User: The target is the head decoration protein of Sphingobium yanoikuyae.

Target sequence: MNDLAPLMTDTIGAWVKPYKRTATGMPIKGDVITYSAHITYAPDMRRSQVPGASSTVLTAPAATVWLVDHPGIVAVGDIFTLPDGSDLKAARTERRSNGINTITKVFLS

Starting minibinder sequence: SRRQREFLERMLKLLREAKKNGSFDRDMLDNLGWILEDEKEALEAEIEETEELRKAKKVFAEAKAVWEELMREVQ

In silico complex, binder last:
Amino acid sequence: MNDLAPLMTDTIGAWVKPYKRTATGMPIKGDVITYSAHITYAPDMRRSQVPGASSTVLTAPAATVWLVDHPGIVAVGDIFTLPDGSDLKAARTERRSNGINTITKVFLS
Amino acid sequence: SRRQREFLERMLKLLREAKKNGSFDRDMLDNLGWILEDEKEALEAEIEETEELRKAKKVFAEAKAVWEELMREVQ
């Protein structure tokens, strides 16, 4: 039983690998597989325009995604489409398994 | 902040149902604790104190209290 399923009320789209690419090397969106997830978005970016703060905000994740029993392993560089239509890349992942569930936390930027 | 409050209400409901049904163990609580702590950090990172943020913090406190109660039962 997936005890965490009630918390996964968001949907995220994982771009299917390997990616097709343009002549300049830019990834082209192909097939997308949707997964249930919990998504936490970064705070309002307008506050990052306070003098002296803007560059540090650019290094913070735009969103964090929680996935339960996600098939496979999320790698750095994997591309996801969020519900607002934005496409973001995995910059960091954390993964924990307890023998019953595997939880993946993905930091997107 | 409304999304945060709604998420935490679902967490609180899940914890209350787990308590009612006795359907919890240490591994489940460890996972929920990880998610709760991460959500606490997200709440603390919010700059503007809105009514929704205030409500979300209250729901967080309720969820954390139930979680702590269940953790005592599995130890």

Reply: All structures and binding outcomes here are computer predictions, not measurements.

User: Does mutating the binder's asparagine 31 to aspartate leave affinity intact?

Reply: Predicted affinity actually increases. This second-helix position keeps its packing against target Ile103 and adds a salt bridge to Arg96, so a negative charge seems to suit the spot. This mutant becomes the reference.

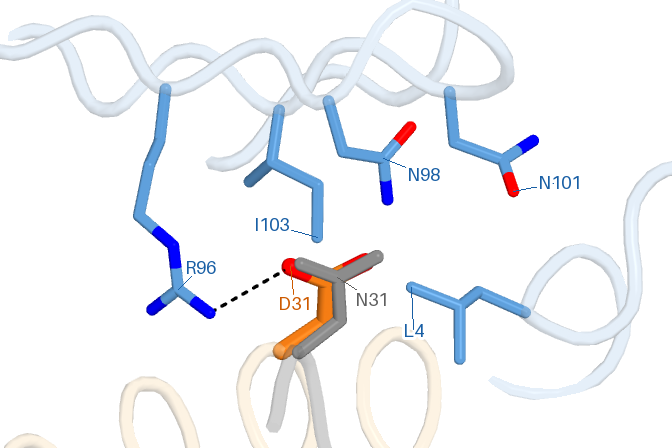
Asparagine 31 to aspartate, with the old side chain gray, the new one orange, and target residues, including Arg96 and Ile103, blue. Here and below, any dashes link polar atoms that lie close in one sampled model; the discussion ignores those that don't recur across predictions.

User: Do phenylalanine 7 to methionine, aspartate 30 to glutamate and isoleucine 35 to leucine together favour binding?

Reply: They strongly disfavour it in the model. In the reference, Phe7 rests on target Leu7 and His38, Asp30 makes a backbone hydrogen bond with Arg96, and Ile35 meets Trp66. The mutant cannot be placed reliably, leaving the cause unclear.

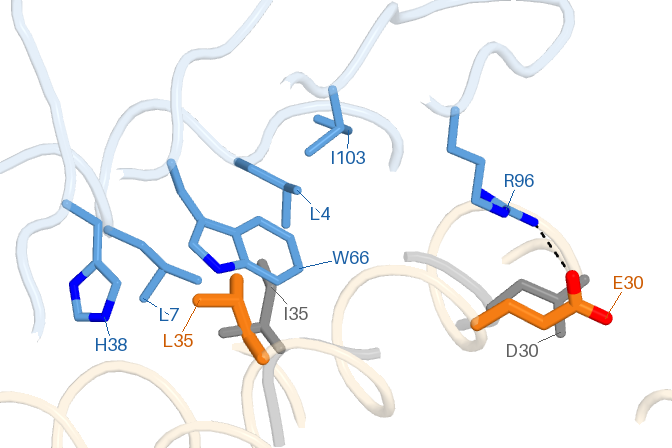
Isoleucine 35 to leucine and aspartate 30 to glutamate, with target Trp66 and Arg96.

User: How does a mutant with tryptophan 34 to lysine, isoleucine 35 to tyrosine and glutamate 39 to asparagine bind?

Reply: Far more weakly than the reference, by prediction, with no dependable binding arrangement. Trp34 ordinarily lies across target Trp66, Glu94, Arg96, Ile103 and Lys105, while Glu39 only grazes the target. Losing the broad ring is a plausible cause, though not isolated here.

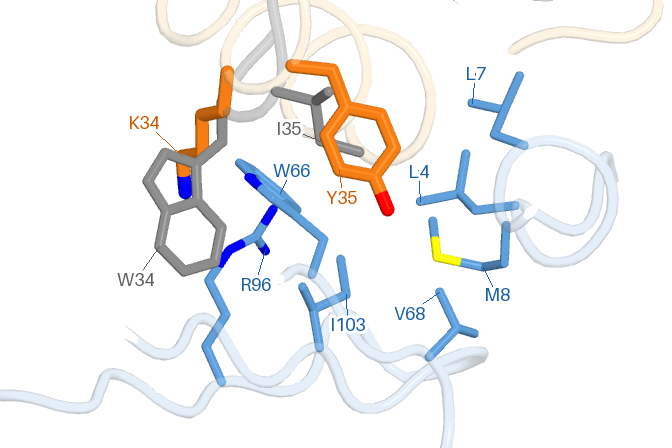
Tryptophan 34 to lysine and isoleucine 35 to tyrosine, with target Trp66, Arg96 and Ile103.

User: What is the expected outcome of arginine 10 to tyrosine?

Reply: Probably much diminished binding. Arg10, in the first helix, packs against and hydrogen-bonds to target Thr9. Tyrosine leans on Pro6 and Leu7 instead, which apparently cannot replace that polar contact.

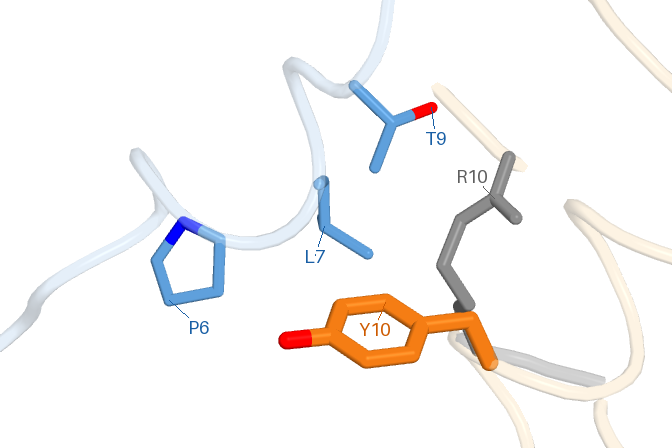
Arginine 10 to tyrosine, with target Pro6, Leu7 and Thr9.

User: Do phenylalanine 7 to isoleucine, aspartate 38 to asparagine and glutamate 39 to aspartate make the association less stable?

Reply: Yes, predicted stability falls sharply. Ile7 loses target Leu7 and only brushes His38. Asn38 exchanges a salt bridge with target Lys105 for hydrogen bonds to it and Thr64, and Asp39 bonds to His38 and Thr40. Binder Asp25 also nears the like-charged target Asp3. Lost packing or repulsion could outweigh the new bonds.

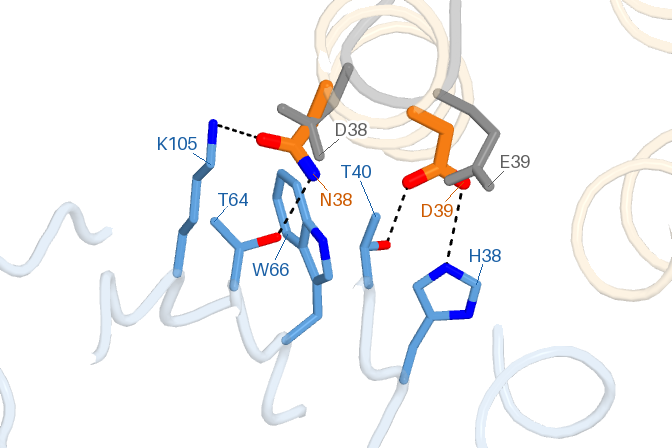
Aspartate 38 to asparagine and glutamate 39 to aspartate, with target His38, Thr40, Thr64 and Lys105.

User: Tell me plainly whether phenylalanine 7 to isoleucine, alanine 42 to glycine and glutamate 46 to isoleucine help or harm.

Reply: They harm predicted binding. Ile7 keeps target His38 but not Leu7, and the other two positions lose faint contacts. The binder shifts: despite gains elsewhere, including a salt bridge from Asp31 to target Lys105, Arg3 releases target Ile39 and Tyr41, and Arg10 loses its bond to Thr9.

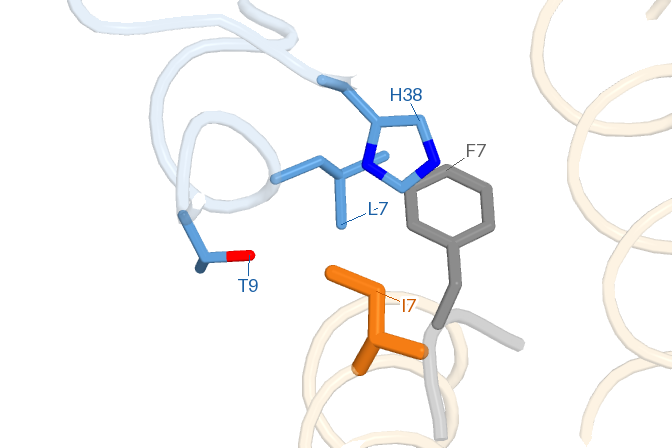
Phenylalanine 7 to isoleucine, with target Leu7, Thr9 and His38.

User: Does aspartate 38 to tyrosine leave affinity intact?

Reply: No, predicted affinity drops steeply. Tyrosine packs against target Trp66, Lys105 and Phe107 and bonds to Glu94, but forfeits the hydrogen bond to Trp66 and the salt bridge to Lys105. The site may need a compact polar group able to bond with that lysine.

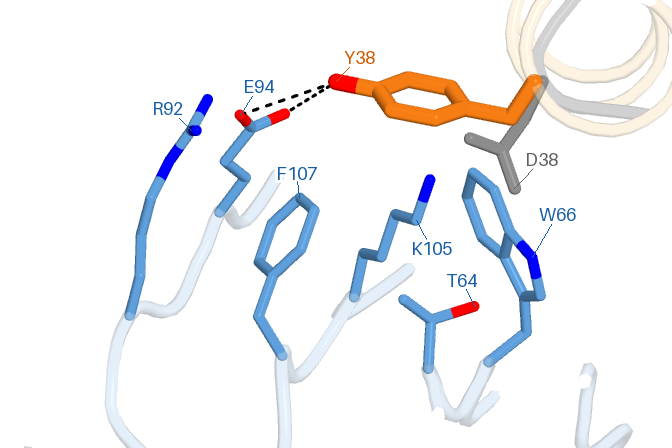
Aspartate 38 to tyrosine, with target Trp66, Glu94, Lys105 and Phe107.

User: Does tryptophan 34 to isoleucine favour binding or disfavour it?

Reply: It is predicted to disfavour it heavily. Isoleucine retains only target Trp66, giving up Glu94, Arg96, Ile103 and Lys105. Hydrophobicity alone seems insufficient without the ring's breadth.

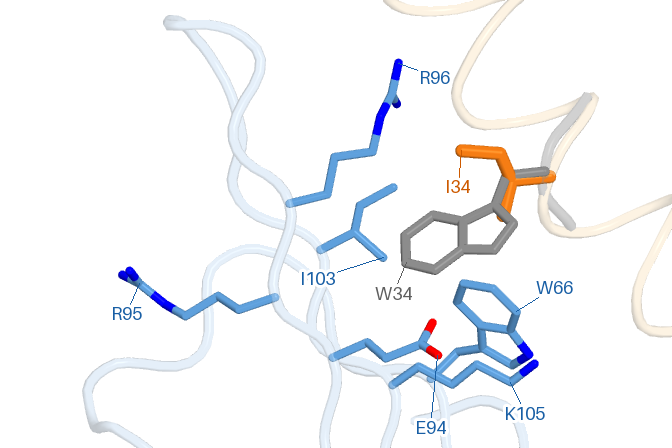
Tryptophan 34 to isoleucine, with target Trp66, Glu94, Arg96, Ile103 and Lys105.

User: How does phenylalanine 7 to histidine, with isoleucine 35 to leucine and alanine 45 to isoleucine, compare with the reference?

Reply: Modelled binding is far weaker. His7 bonds to target Asp10 but leaves Leu7, Leu35 adds His38 alongside Trp66, and position 45 still touches Pro43. Binder Arg10 loses its bond to Thr9, and Asp31 leaves Ile103. Blame cannot be assigned, though packing on target Leu7 is again missing.

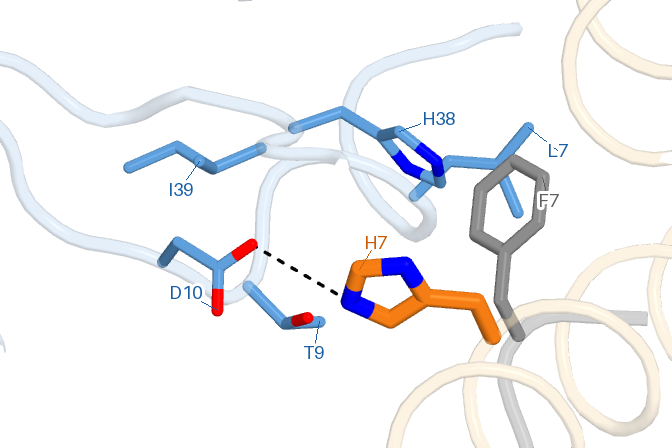
Phenylalanine 7 to histidine, with target Leu7, Asp10 and His38.

User: What is the expected outcome of aspartate 38 to asparagine alone?

Reply: Probably improved binding, making this the new reference. Asparagine stays against target Trp66 and replaces the salt bridge and the bond to Trp66 with hydrogen bonds to Thr40 and Lys105. A neutral amide may be cheaper to bury than a charge. The earlier triple mutant containing it likely suffered from its other mutations.

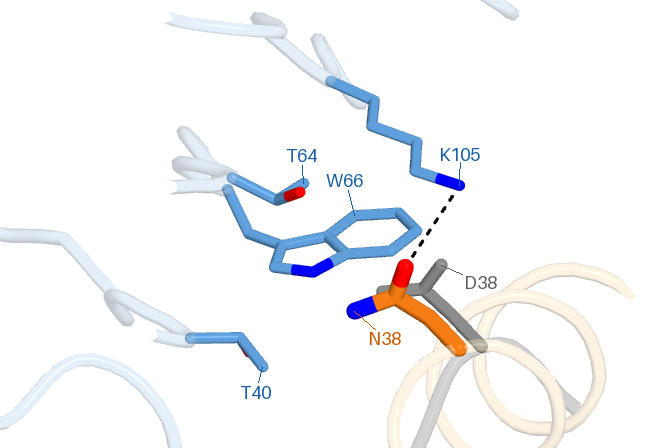
Aspartate 38 to asparagine, with target Thr40, Trp66 and Lys105.

User: Does aspartate 31 to glutamate make the association less stable?

Reply: Yes, the prediction is lower stability. In this reference Asp31 simply packs on target Ile103, without its earlier salt bridge. Glutamate keeps that packing and adds hydrogen bonds to Asn98, so the contacts do not explain the decline. Ordering a longer side chain may carry a cost.

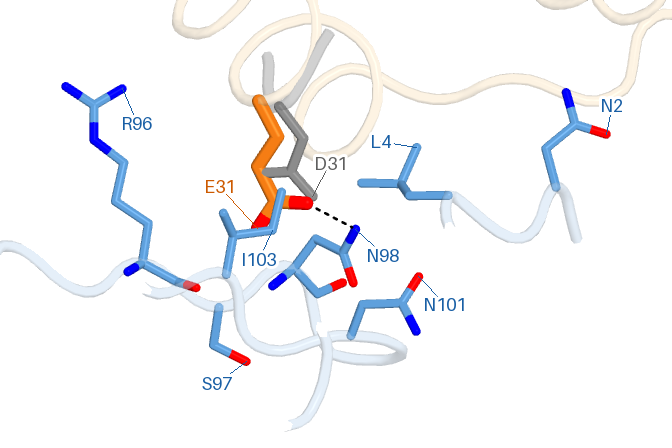
Aspartate 31 to glutamate, with target Asn98 and Ile103.

User: Do phenylalanine 7 to leucine, arginine 10 to glutamate and leucine 14 to phenylalanine help or harm?

Reply: They greatly harm predicted binding, and no trustworthy complex emerges. Together they alter the first helix's hold on target Pro6, Leu7, Thr9 and His38, so their effects cannot be separated.

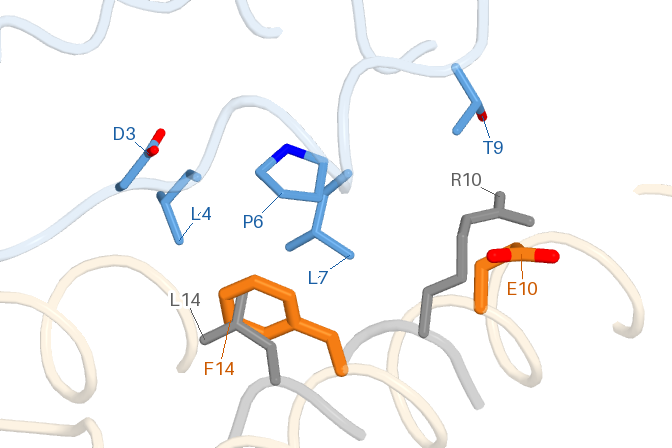
Leucine 14 to phenylalanine and arginine 10 to glutamate, with target Pro6, Leu7 and Thr9.

User: Is affinity intact after arginine 10 to tyrosine, aspartate 31 to glutamate and isoleucine 47 to leucine?

Reply: No, computed affinity plunges. Tyr10 trades target Thr9 for Leu7, Glu31 again bonds to Asn98, and loop residue Leu47 loses Met45. New contacts with target Met1 do not appear to compensate. The first two mutations were each unfavourable alone.

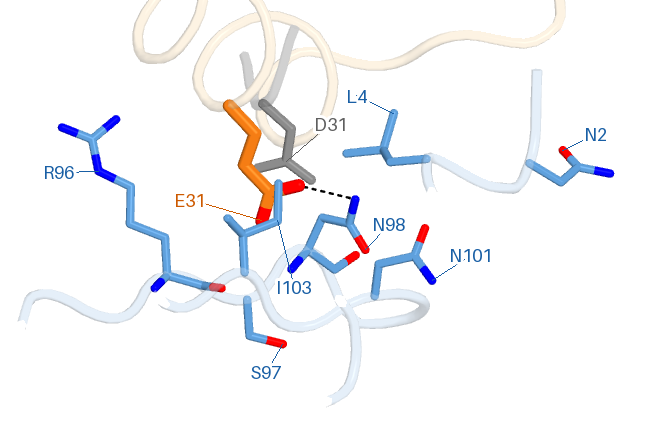
Aspartate 31 to glutamate, with target Leu4, Asn98 and Ile103.

User: Do leucine 14 to phenylalanine, aspartate 27 to serine and glutamate 48 to phenylalanine favour binding?

Reply: They favour it in the model, and all carry into the new reference. Phe14 adds target Leu4 to Pro6 and Leu7, covering more of that hydrophobic patch. Ser27 hydrogen-bonds to target Asn98, where aspartate only packed. Phe48, in a loop, rests on target Arg46, where glutamate had no lasting contact. Binder Ile35 also gains Ile103. No single mutation can take the credit.

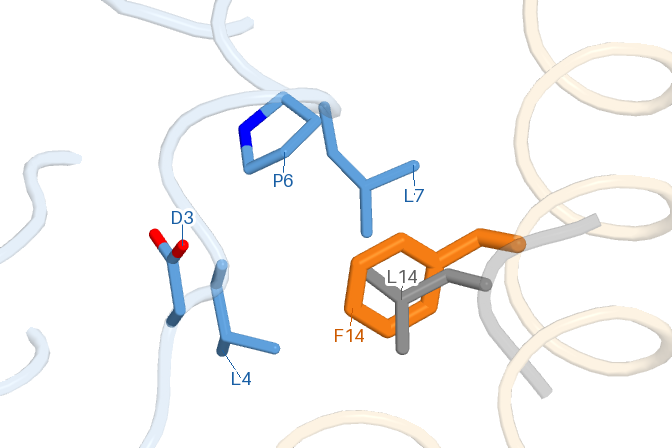
Leucine 14 to phenylalanine, with target Leu4, Pro6 and Leu7.

User: How does the tryptophan 34 to glutamine mutant bind?

Reply: Far more weakly than the reference, by prediction. Like isoleucine, glutamine keeps only target Trp66. Binder Asp31 and Ile35 also lose Ile103, and Asn38 loses a bond to Thr64, suggesting the ring helps seat its neighbours.

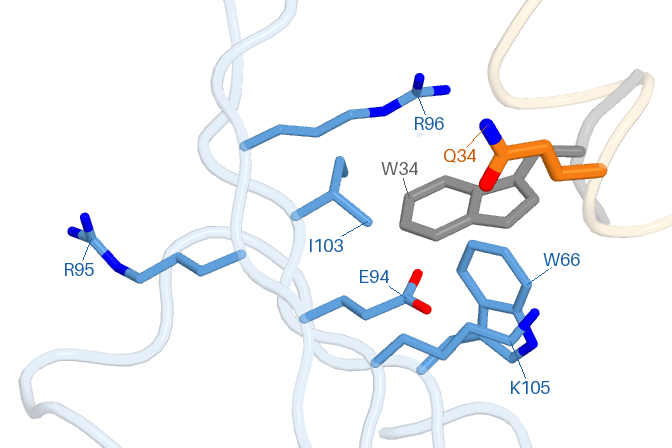
Tryptophan 34 to glutamine, with target Trp66, Arg96, Ile103 and Lys105.

User: What is the expected outcome of phenylalanine 48 to tryptophan?

Reply: Probably unchanged binding, so the reference stays. Tryptophan leaves target Arg46 and only skims Val50, suggesting that the Arg46 contact contributes little.

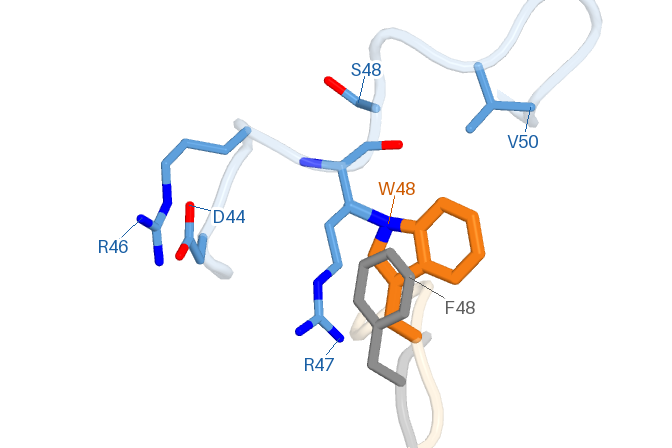
Phenylalanine 48 to tryptophan, with target Arg46 and Val50.

User: Do glutamine 4 to arginine, aspartate 25 to serine and lysine 40 to leucine destabilise the association?

Reply: Yes, it is predicted to be less stable. Arg4 gains a hydrogen bond to the backbone of target Tyr41, and Asn38 bonds to Thr40. Ser25 loses only a faint touch on target Asn2, and position 40 still has no lasting contact. These contacts do not account for the loss.

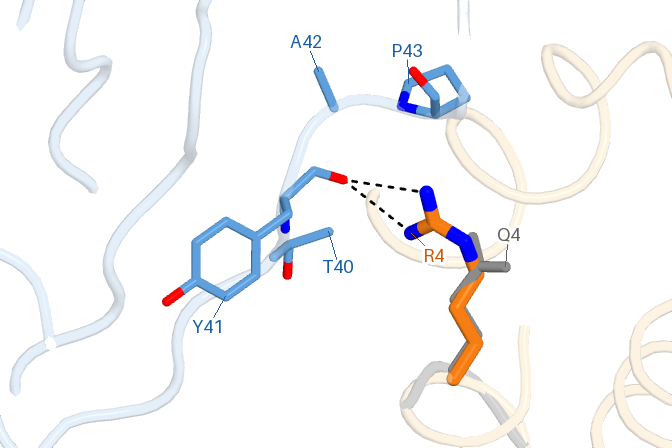
Glutamine 4 to arginine, with target Thr40 and Tyr41.

User: Which design is best overall, and what does this target want?

Reply: The best carries leucine 14 to phenylalanine, aspartate 27 to serine, asparagine 31 to aspartate, aspartate 38 to asparagine and glutamate 48 to phenylalanine. It is predicted to bind far better than the start, with a confidently modelled interface.

Final sequence: SRRQREFLERMLKFLREAKKNGSFDRSMLDDLGWILENEKEALEAEIFETEELRKAKKVFAEAKAVWEELMREVQ

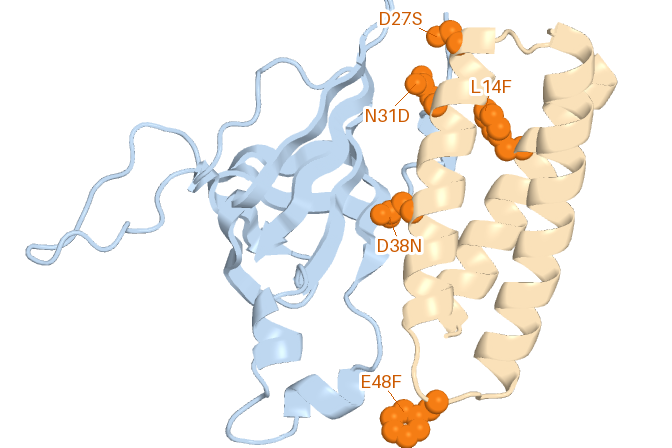
The final complex, with the target pale blue, the binder pale orange and the mutated side chains as orange spheres.

On the binder's second helix, the predictions favour the broad ring of Trp34 across target Trp66, Glu94, Arg96, Ile103 and Lys105, with Ile35 packing beside it. They prefer short polar neighbours: Asn38, bonding to target Lys105, and Asp31, whose partner in the final model is target Asn2.

On the first helix, they favour Arg10 bonded to target Thr9, and hydrophobic cover for target Leu4, Pro6 and Leu7 from Phe7, Met11 and Phe14. Binder Arg3 adds a salt bridge to target Asp10. Support for Phe7, Phe14, Ser27 and Ile35 comes only from combined mutations, while position 48 accepts either aromatic tried.

The predictions argue against shrinking Trp34, lengthening Asp31, or placing tyrosine at 10 or 38, even when the replacement makes new contacts.